Editing a nanobody against an NfeD-like domain

Our target was an NfeD-like C-terminal domain-containing protein from an Acidobacteriota bacterium.

The target sequence: MTTTKEIVPLHGTLRGEGRQRTCSVQATRSSMYEDESTVPVATAYSRCDIVDGDDFPEGDYELEFDGKKVLLTKKGGRYLIRE

The starting nanobody, numbered sequentially along its chain: QVQLVESGGGLVQPGGSLRLSCAASGSISFYSQSGWYRQAPGKQRELVAHIDFLGSTNYADSVKGRFTISRDNAKNTVYLQMNSLKPEDTAVYYCNEVRFVNVDDDSDDFTPYNSWGQGTQVTVSS

Computed backbone of the complex, before any changes:
């Protein structure tokens, strides 16, 4: 099993704690491959970084992009994916 | 635990089409990937297609251009549209959801937690 990691850049609207801003987002995608395969057997997003969101207060946020929503909690200066 | 229920299998002539459905009981998350696998008699289970939360897809070479995976998040349902079916597509098709339990932001490691449906038979025969 071999695992690779890549950054998938996205743009989305971050909402929460009385604020709203269009933000740059870096989602981390990990892909797992069997042996010699060139098609991954599993792909997962393990991280979602808000590049220009450092000045937002700690709390709960919703990131919306492409009609999709991801729930985040800002804690310890970082955005963590909820559920 | 996510429970998965497949439907849409059956008997079809070569060149025909089928659409498989997989209904999930739980919410789909950023950490999940949905897929279809198949197992023919005497062979190992093989990947057919998968789709992740952001809509990125992958297909086995043997089905590219003929099969399409899609997802309806409002219905928590994943589909496999199978066109131009061939006798070698005969297999039990299994729906799969992969969820990751090690999501520590300091680690490149992840451990997939797999959920499987019971399978639906697809038979392509003249």
């Amino acid at each position: 099993m071999t695992t690779t990691k890549e950054i998938v850049p996205l743009h989305g609207t971050l909402r929460g704690e009385g604020r709203q801003r269009t933000c740059s987002v870096q989602a981390t995608r990990s892909s797992m491959y069997e042996d010699e395969s060139t098609v991954p057997v599993a792909t997962a997003y393990s991280r979602c970084d808000i590049v220009d969101g450092d000045d937002f207060p700690e709390g709960d946020y919703e990131l919306e992009f492409d009609g999709k929503k991801v729930l985040l909690t800002k804690k310890g200066g970082r955005y963590l994916i909820r559920e | 635990q996510v429970q998965l229920v497949e439907s849409g299998g059956g008997l079809v002539q070569p060149g025909g089409s089928l659409r498989l459905s997989c209904a999930a009981s739980g919410s789909i998350s950023f950490y999940s990937q949905s897929g279809w696998y198949r197992q023919a008699p005497g062979k190992q289970r093989e990947l057919v297609a998968h789709i992740d939360f952001l809509g990125s897809t992958n297909y086995a070479d043997s089905v590219k251009g003929r099969f399409t995976i899609s997802r309806d998040n409002a219905k928590n349902t994943v589909y496999l549209q199978m066109n131009s079916l061939k006798p070698e597509d005969t297999a039990v098709y299994y729906c799969n959801e992969v969820r990751f339990v090690n999501v520590d932001d300091d680690s490149d490691d992840f451990t997939p937690y797999n959920s499987w449906g019971q399978g639906t038979q697809v038979t392509v025969s003249s």

Every structure and outcome here was a computer prediction, and none was measured at the bench.

When we put F30E into the binder, predicted affinity fell. The edit replaced an aromatic ring in CDR1 with a negative charge. Neither this mutant nor the starting design settled into a reliable pose, so no contact could explain the drop. The starting design remained the current lead.

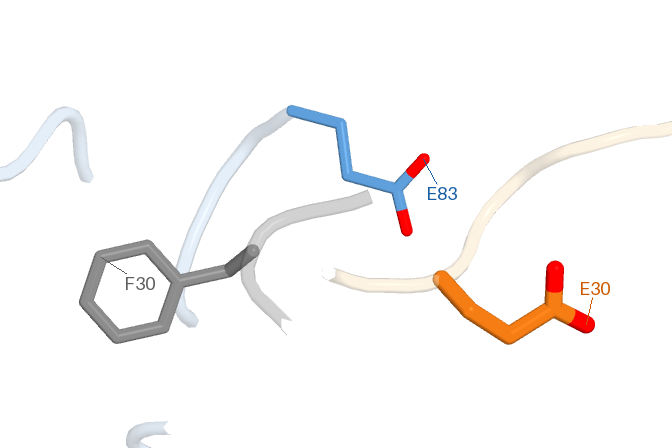
F30E near target Glu83, with the old binder overlaid on the new pose; in all close-ups the old side chain is gray, the new one orange and the target's residues blue. Each close-up shows one of several predicted models, with close polar atoms joined by dashes; the description keeps to bonds found in a majority of the models.

Let's talk about D52L, which was predicted to hurt binding. In CDR2, it exchanged a carboxylate that could accept hydrogen bonds for a hydrocarbon that could not. The binder's placement stayed uncertain, so we could not tell whether that was the cause, and the edit was dropped.

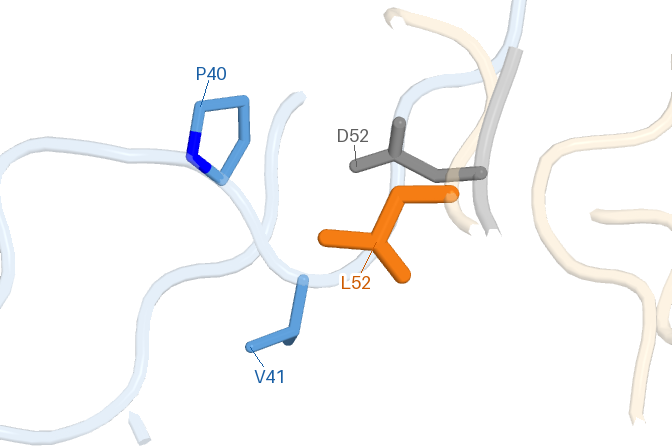
D52L with target Pro40 and Val41, the old binder overlaid on the new pose.

For the Y31F+F53S+P112Y mutant, we expected weaker binding than the current lead's. It removed a hydroxyl from CDR1 and a ring from CDR2, and replaced a rigid proline in CDR3. With no dependable pose, we could not divide the blame among them. None was kept.

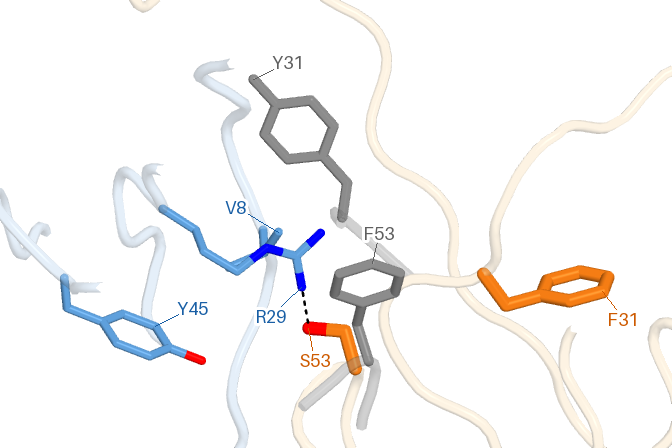
Y31F and F53S with target Val8, Arg29 and Tyr45, the old binder overlaid on the new pose.

So, F53V+V98L+F100W versus the current lead: the mutant was predicted to bind more weakly. It shrank one hydrophobic side chain in CDR2 and enlarged two in CDR3. This reshuffling of bulk gave no trustworthy pose either, and we stayed with the starting design.

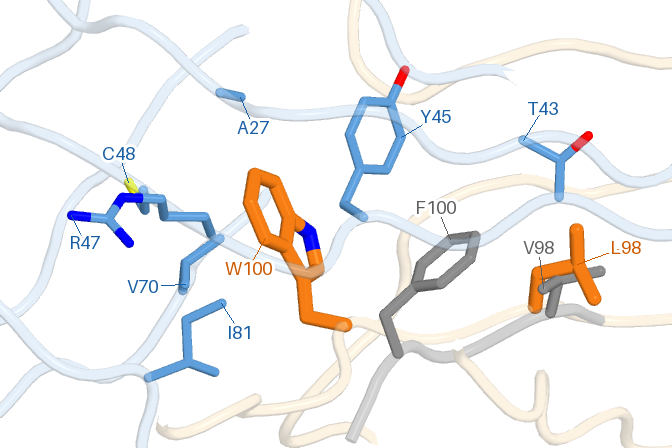
F100W and V98L with target residues including Thr43, Tyr45 and Arg47, the old binder overlaid on the new pose.

What happened to predicted binding with S29T+F53L+N58Q was that it went down. These were fairly conservative edits in CDR1 and CDR2, and again there were no reliable contacts to read. Like the previous two mutants, this one gave up the binder's Phe53, though never as its only edit. The current lead stood.

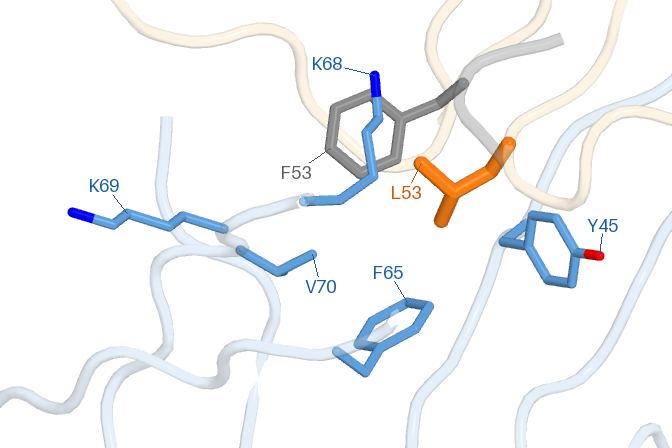
F53L with target Tyr45, Phe65, Lys68, Lys69 and Val70.

Our model suggested that N58Y made little difference to recognition of the target. A large aromatic replaced a small amide in CDR2, but the pose remained unresolved. The edit was not carried forward.

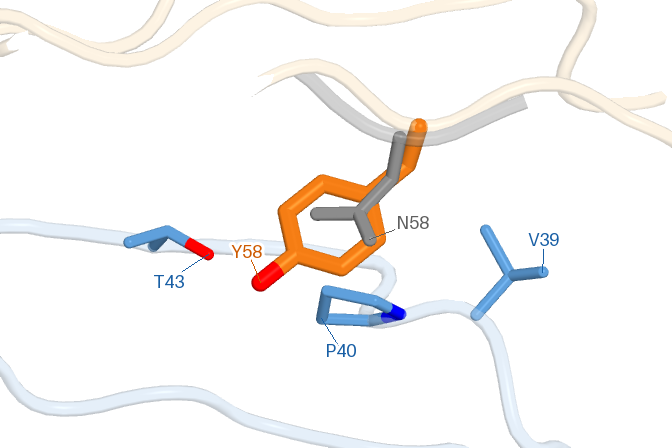
N58Y with target Val39, Pro40 and Thr43.

When we put Y31G+H50T+F110W into the binder, predicted affinity roughly held. All three CDRs changed, and the binder still had no convincing placement. A tie between two such uncertain designs said little about what these positions tolerated, so we left the edits behind.

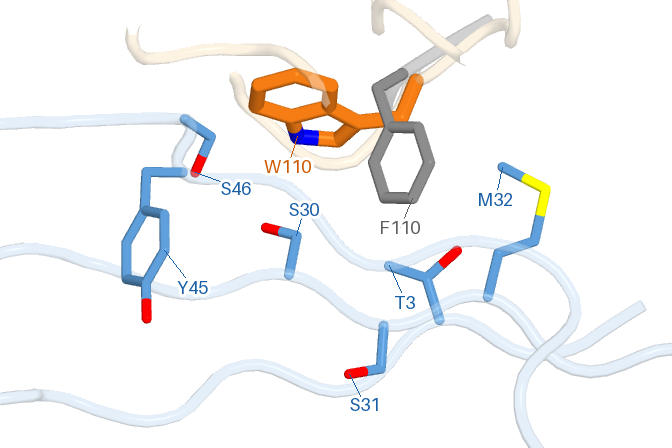
F110W with target residues including Ser30, Met32 and Tyr45.

Let's talk about S56Y, which was predicted to help binding. Here a well-defined pose appeared, with the new Tyr56 of CDR2 resting against target Arg29. Tyrosine reaches much farther than serine, and its ring suits the flat, charged end of an arginine, so it may have supplied a missing anchor. This mutant became the current lead.

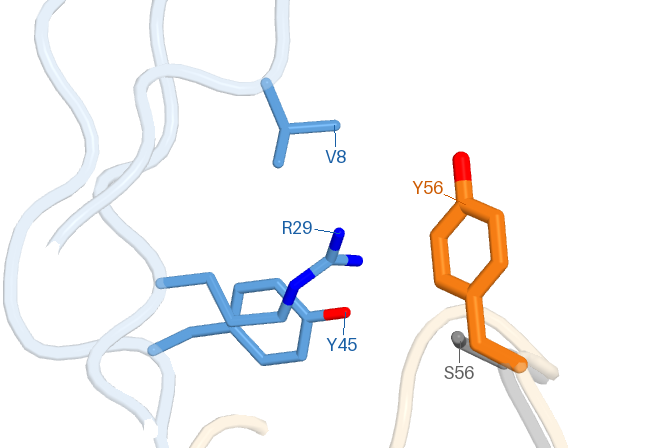
S56Y with target Val8, Arg29 and Tyr45.

For the F53W mutant, we expected weaker binding than the current lead's. The binder's Phe53 had been nestled against target Tyr45, Lys68 and Val70, where an aromatic ring, a lysine's hydrocarbon stem and a valine offered a largely nonpolar surface. With tryptophan, the pose became uncertain again. The bigger ring probably fitted that surface poorly, and we kept phenylalanine.

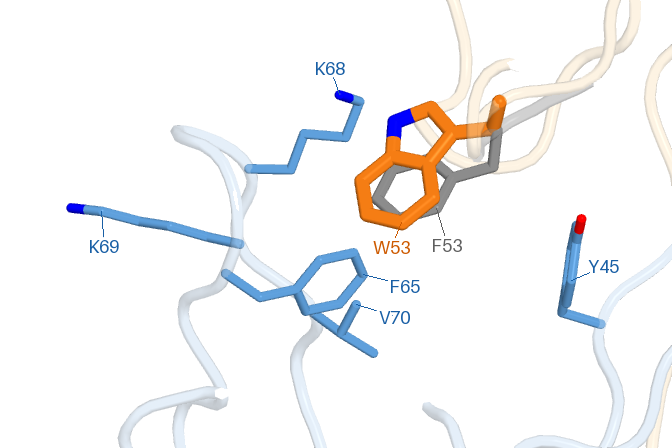
F53W with target Tyr45, Phe65, Lys68, Lys69 and Val70.

So, Y31R versus the current lead: the mutant was predicted to bind far more tightly. In CDR1, Arg31 lay against target Ile81 just as tyrosine had, while binder Asn58 lost its contact with target Val39. Those contacts did not explain so large a gain. One possibility was attraction to nearby target Glu83, although no steady salt bridge showed at this stage. Arg31 joined Tyr56 in the current lead.

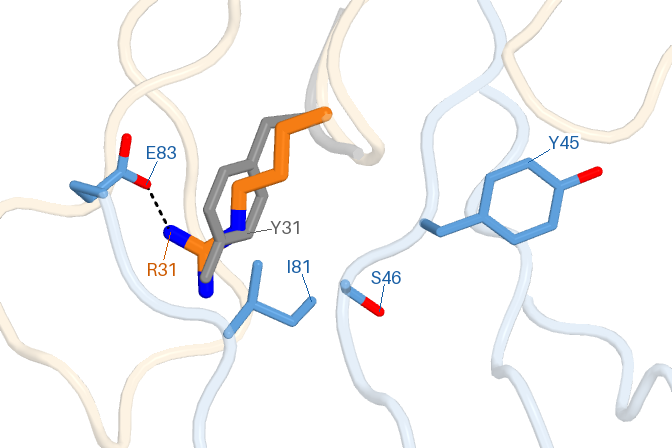
Y31R with target Tyr45, Ser46, Ile81 and Glu83.

What happened to predicted binding with R31M was that it went down sharply. Methionine still touched target Ile81, but binder Phe53 lost contact with target Tyr45. Tyrosine, methionine and arginine had now all reached Ile81, and the charged one did much the best. That suggested the position needed arginine's positive tip as well as its long stem, and Arg31 stayed.

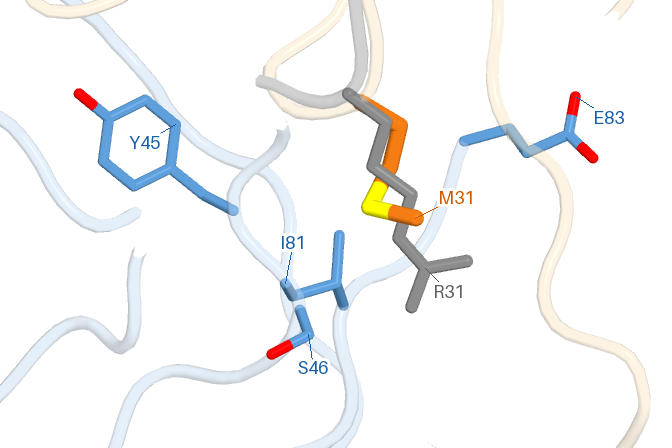
R31M with target Tyr45, Ser46, Ile81 and Glu83.

Our model suggested that F53Y+Y59S+F100W greatly hindered recognition of the target. In the current lead, Phe53 sat on target Tyr45, Lys68 and Val70, Tyr59 only grazed target Val39, and Phe100 in CDR3 covered target Met32, Ala42 and Ala44. The mutant had no reliable pose. An added hydroxyl or a larger ring could have disturbed either hydrophobic patch, but we could not single out a cause, and kept none of the edits.

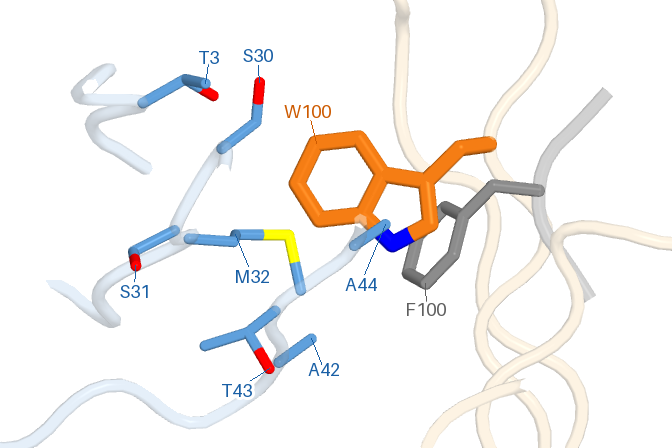
F100W with target residues including Met32, Ala42 and Ala44.

When we put V98T+V103F into the binder, predicted affinity rose. Both edits were in CDR3, where neither valine had touched the target consistently. Thr98 stayed out of contact, but Phe103 reached target Ala44 and Ser46, small residues that leave room for a ring. Meanwhile binder Phe110 let go of Ser46, and binder Phe30 gained target Ala27 and Arg47. The new packing may have helped, though neither edit was tried alone. Both entered the current lead.

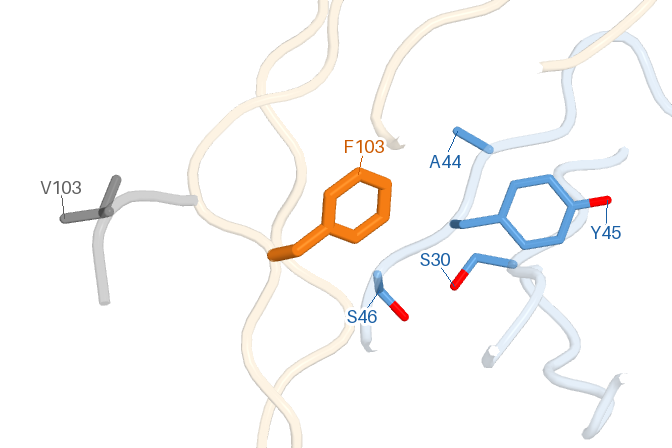
V103F with target Ser30, Ala44, Tyr45 and Ser46, the old binder overlaid on the new pose.

Let's talk about S32L, which was predicted to hurt binding badly. Ser32 in CDR1 had only brushed target Thr43. Leucine made no lasting contact, and binder Phe30 came away from target Arg47. The direct loss seemed too small to explain the result, so the bulkier side chain may have distorted the loop. We kept serine.

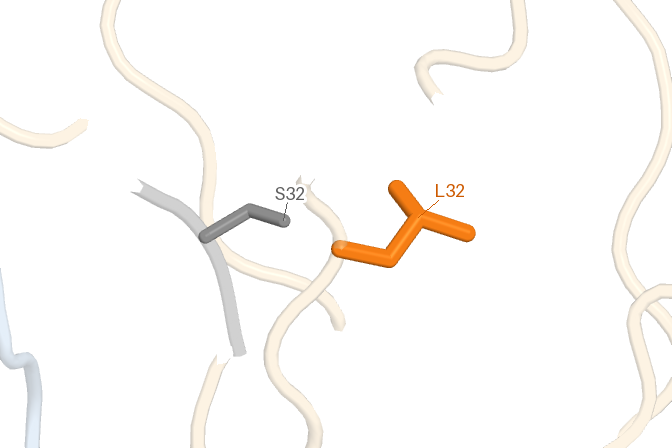
S32L, with no target residue close enough to be drawn.

For the F100L mutant, we expected weaker binding than the current lead's. Where the binder's Phe100 had spanned target Met32, Ala42 and Ala44, leucine held only Ala44. Binder Pro112 picked up Met32, but binder Asp105 lost its packing and salt bridge with target Arg47. In this setting, the smaller side chain seemed to cover the patch less well and to shift CDR3. The current lead was unchanged.

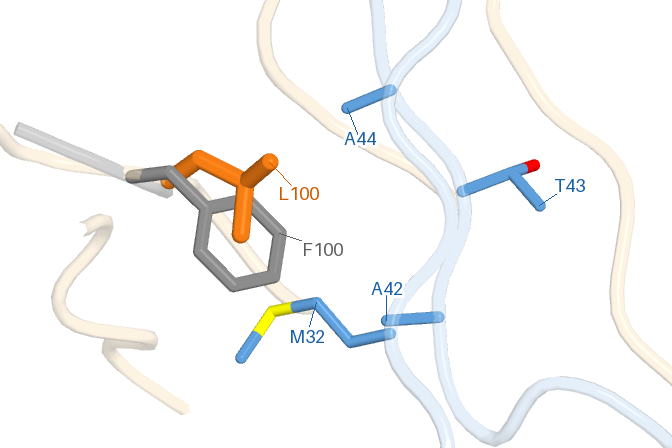
F100L with target Met32, Ala42, Thr43 and Ala44.

So, H50L+F100W versus the current lead: the mutant was predicted to bind far more weakly. His50 in CDR2 had hydrogen-bonded to the backbone of target Pro40 and packed against Val41 and Ala42. Leucine, whose side chain cannot make that bond, merely skimmed those residues. Trp100 kept target Met32 and Ala44 but lost Ala42.

Elsewhere, binder Asp52 and Tyr56 lost their hold on target Thr43, and Phe30 left target Arg47. New contacts from binder Gln33, Tyr56 and Asp106 to target Thr43, Val8 and Arg78, respectively, did not make up the difference. Losing the histidine's bond was a plausible cause, but the tryptophan could also have contributed. Both edits were discarded.

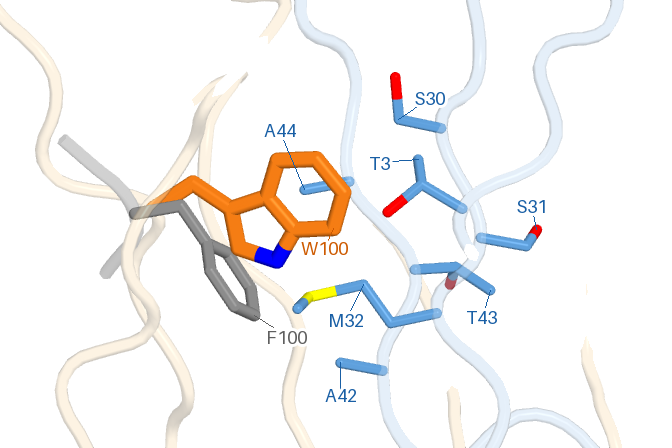
F100W with target residues including Met32, Ala42, Thr43 and Ala44.

What happened to predicted binding with S34T+F100L+Y113P was that it went up. Positions 34 in CDR1 and 113 in CDR3 had no steady target contact before or after. This time Leu100 left the Met32, Ala42 and Ala44 patch for target Ser30 and Ser46. Binder Asp108 gained a hydrogen bond to Ser30, while framework Leu47 and His50 gained packing on target Val41 and Pro40, respectively. Binder Phe30 lost Ala27, Phe103 lost Ala44, and Asp105 no longer packed against Arg47.

Since F100L alone had fared worse, its companions apparently changed its setting, perhaps with the proline reshaping CDR3. All three edits went into the current lead.

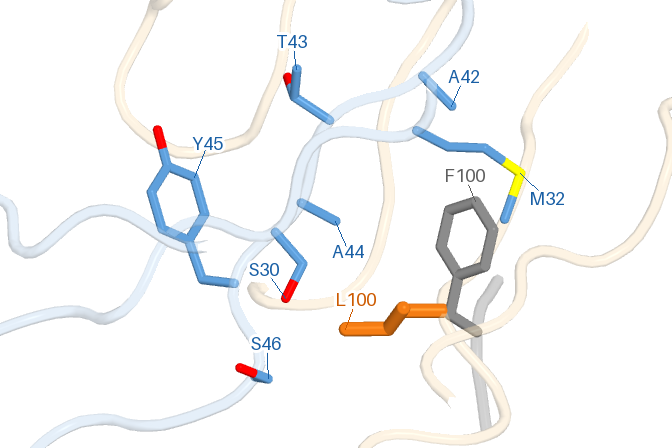
F100L with target residues including Ser30, Met32, Ala44 and Ser46.

Our model suggested that F30T+Q33M greatly hindered recognition of the target. Both positions were in CDR1. Phe30 had shared a backbone hydrogen bond with target Tyr45 and packed against Tyr45, Arg47, Cys48, Val70 and Ile81. Gln33 had hydrogen-bonded to the backbone of target Val41 and Thr43 and touched Ala42. The mutant no longer had a dependable pose. Threonine could hardly fill the ring's space, and methionine lacked the amide, so either edit might have been responsible. Neither was kept.

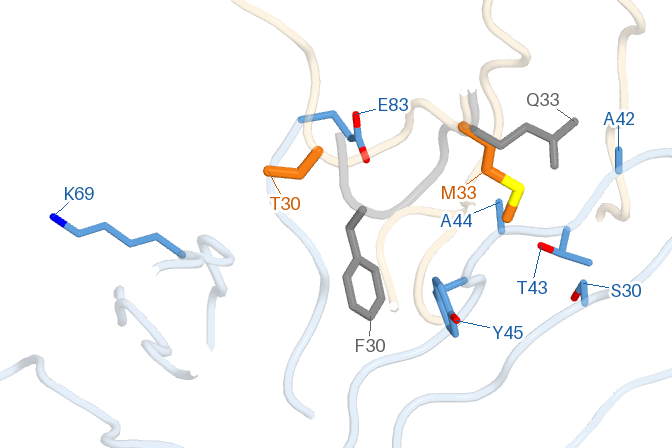
F30T and Q33M with target residues including Ala42, Thr43 and Tyr45, the mutant overlaid on the earlier design's pose.

The best design overall therefore carried Y31R+S34T+S56Y+V98T+F100L+V103F+Y113P. It was predicted to bind far better than the start, with a confidently modelled interface.

Its sequence: QVQLVESGGGLVQPGGSLRLSCAASGSISFRSQTGWYRQAPGKQRELVAHIDFLGYTNYADSVKGRFTISRDNAKNTVYLQMNSLKPEDTAVYYCNETRLVNFDDDSDDFTPPNSWGQGTQVTVSS

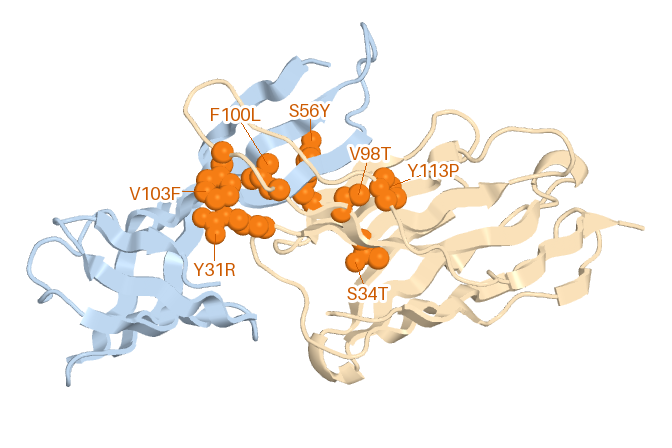
The whole final complex, with the target pale blue, the binder pale orange and the side chains that differ from the start as orange spheres.

So what did this target want? The predictions favored a binder that followed the target from Pro40 to Cys48, combining hydrogen bonds with hydrophobic cover. The binder's polar Gln33 and His50 bonded to the target backbone, and Asp52 bonded to Thr43 and Tyr45. Binder Phe30 and Phe53 both packed on target Tyr45 and Val70, with Leu54 against Leu10, Tyr45 and Phe65, while Phe110 covered Met32 and Ala42 through Ala44.

Around that core, the clearest predicted gains came from an aromatic at binder position 56, against target Arg29, and an arginine at 31, which in the final design lay on Ile81 and formed a salt bridge with Glu83. The binder's acidic Asp108 also paired with target Lys5, though that position was never varied.

The predictions argued against an uncharged residue at 31, bulk at 32 and replacing Phe53, even with another aromatic. They also disfavored mutants that lost the ring at 30 or the polar groups at 33, 50 or 52, although that evidence came from combined edits or uncertain poses. At position 100, tryptophan appeared only in mutants that fared worse, and leucine was favored only alongside Thr34 and Pro113.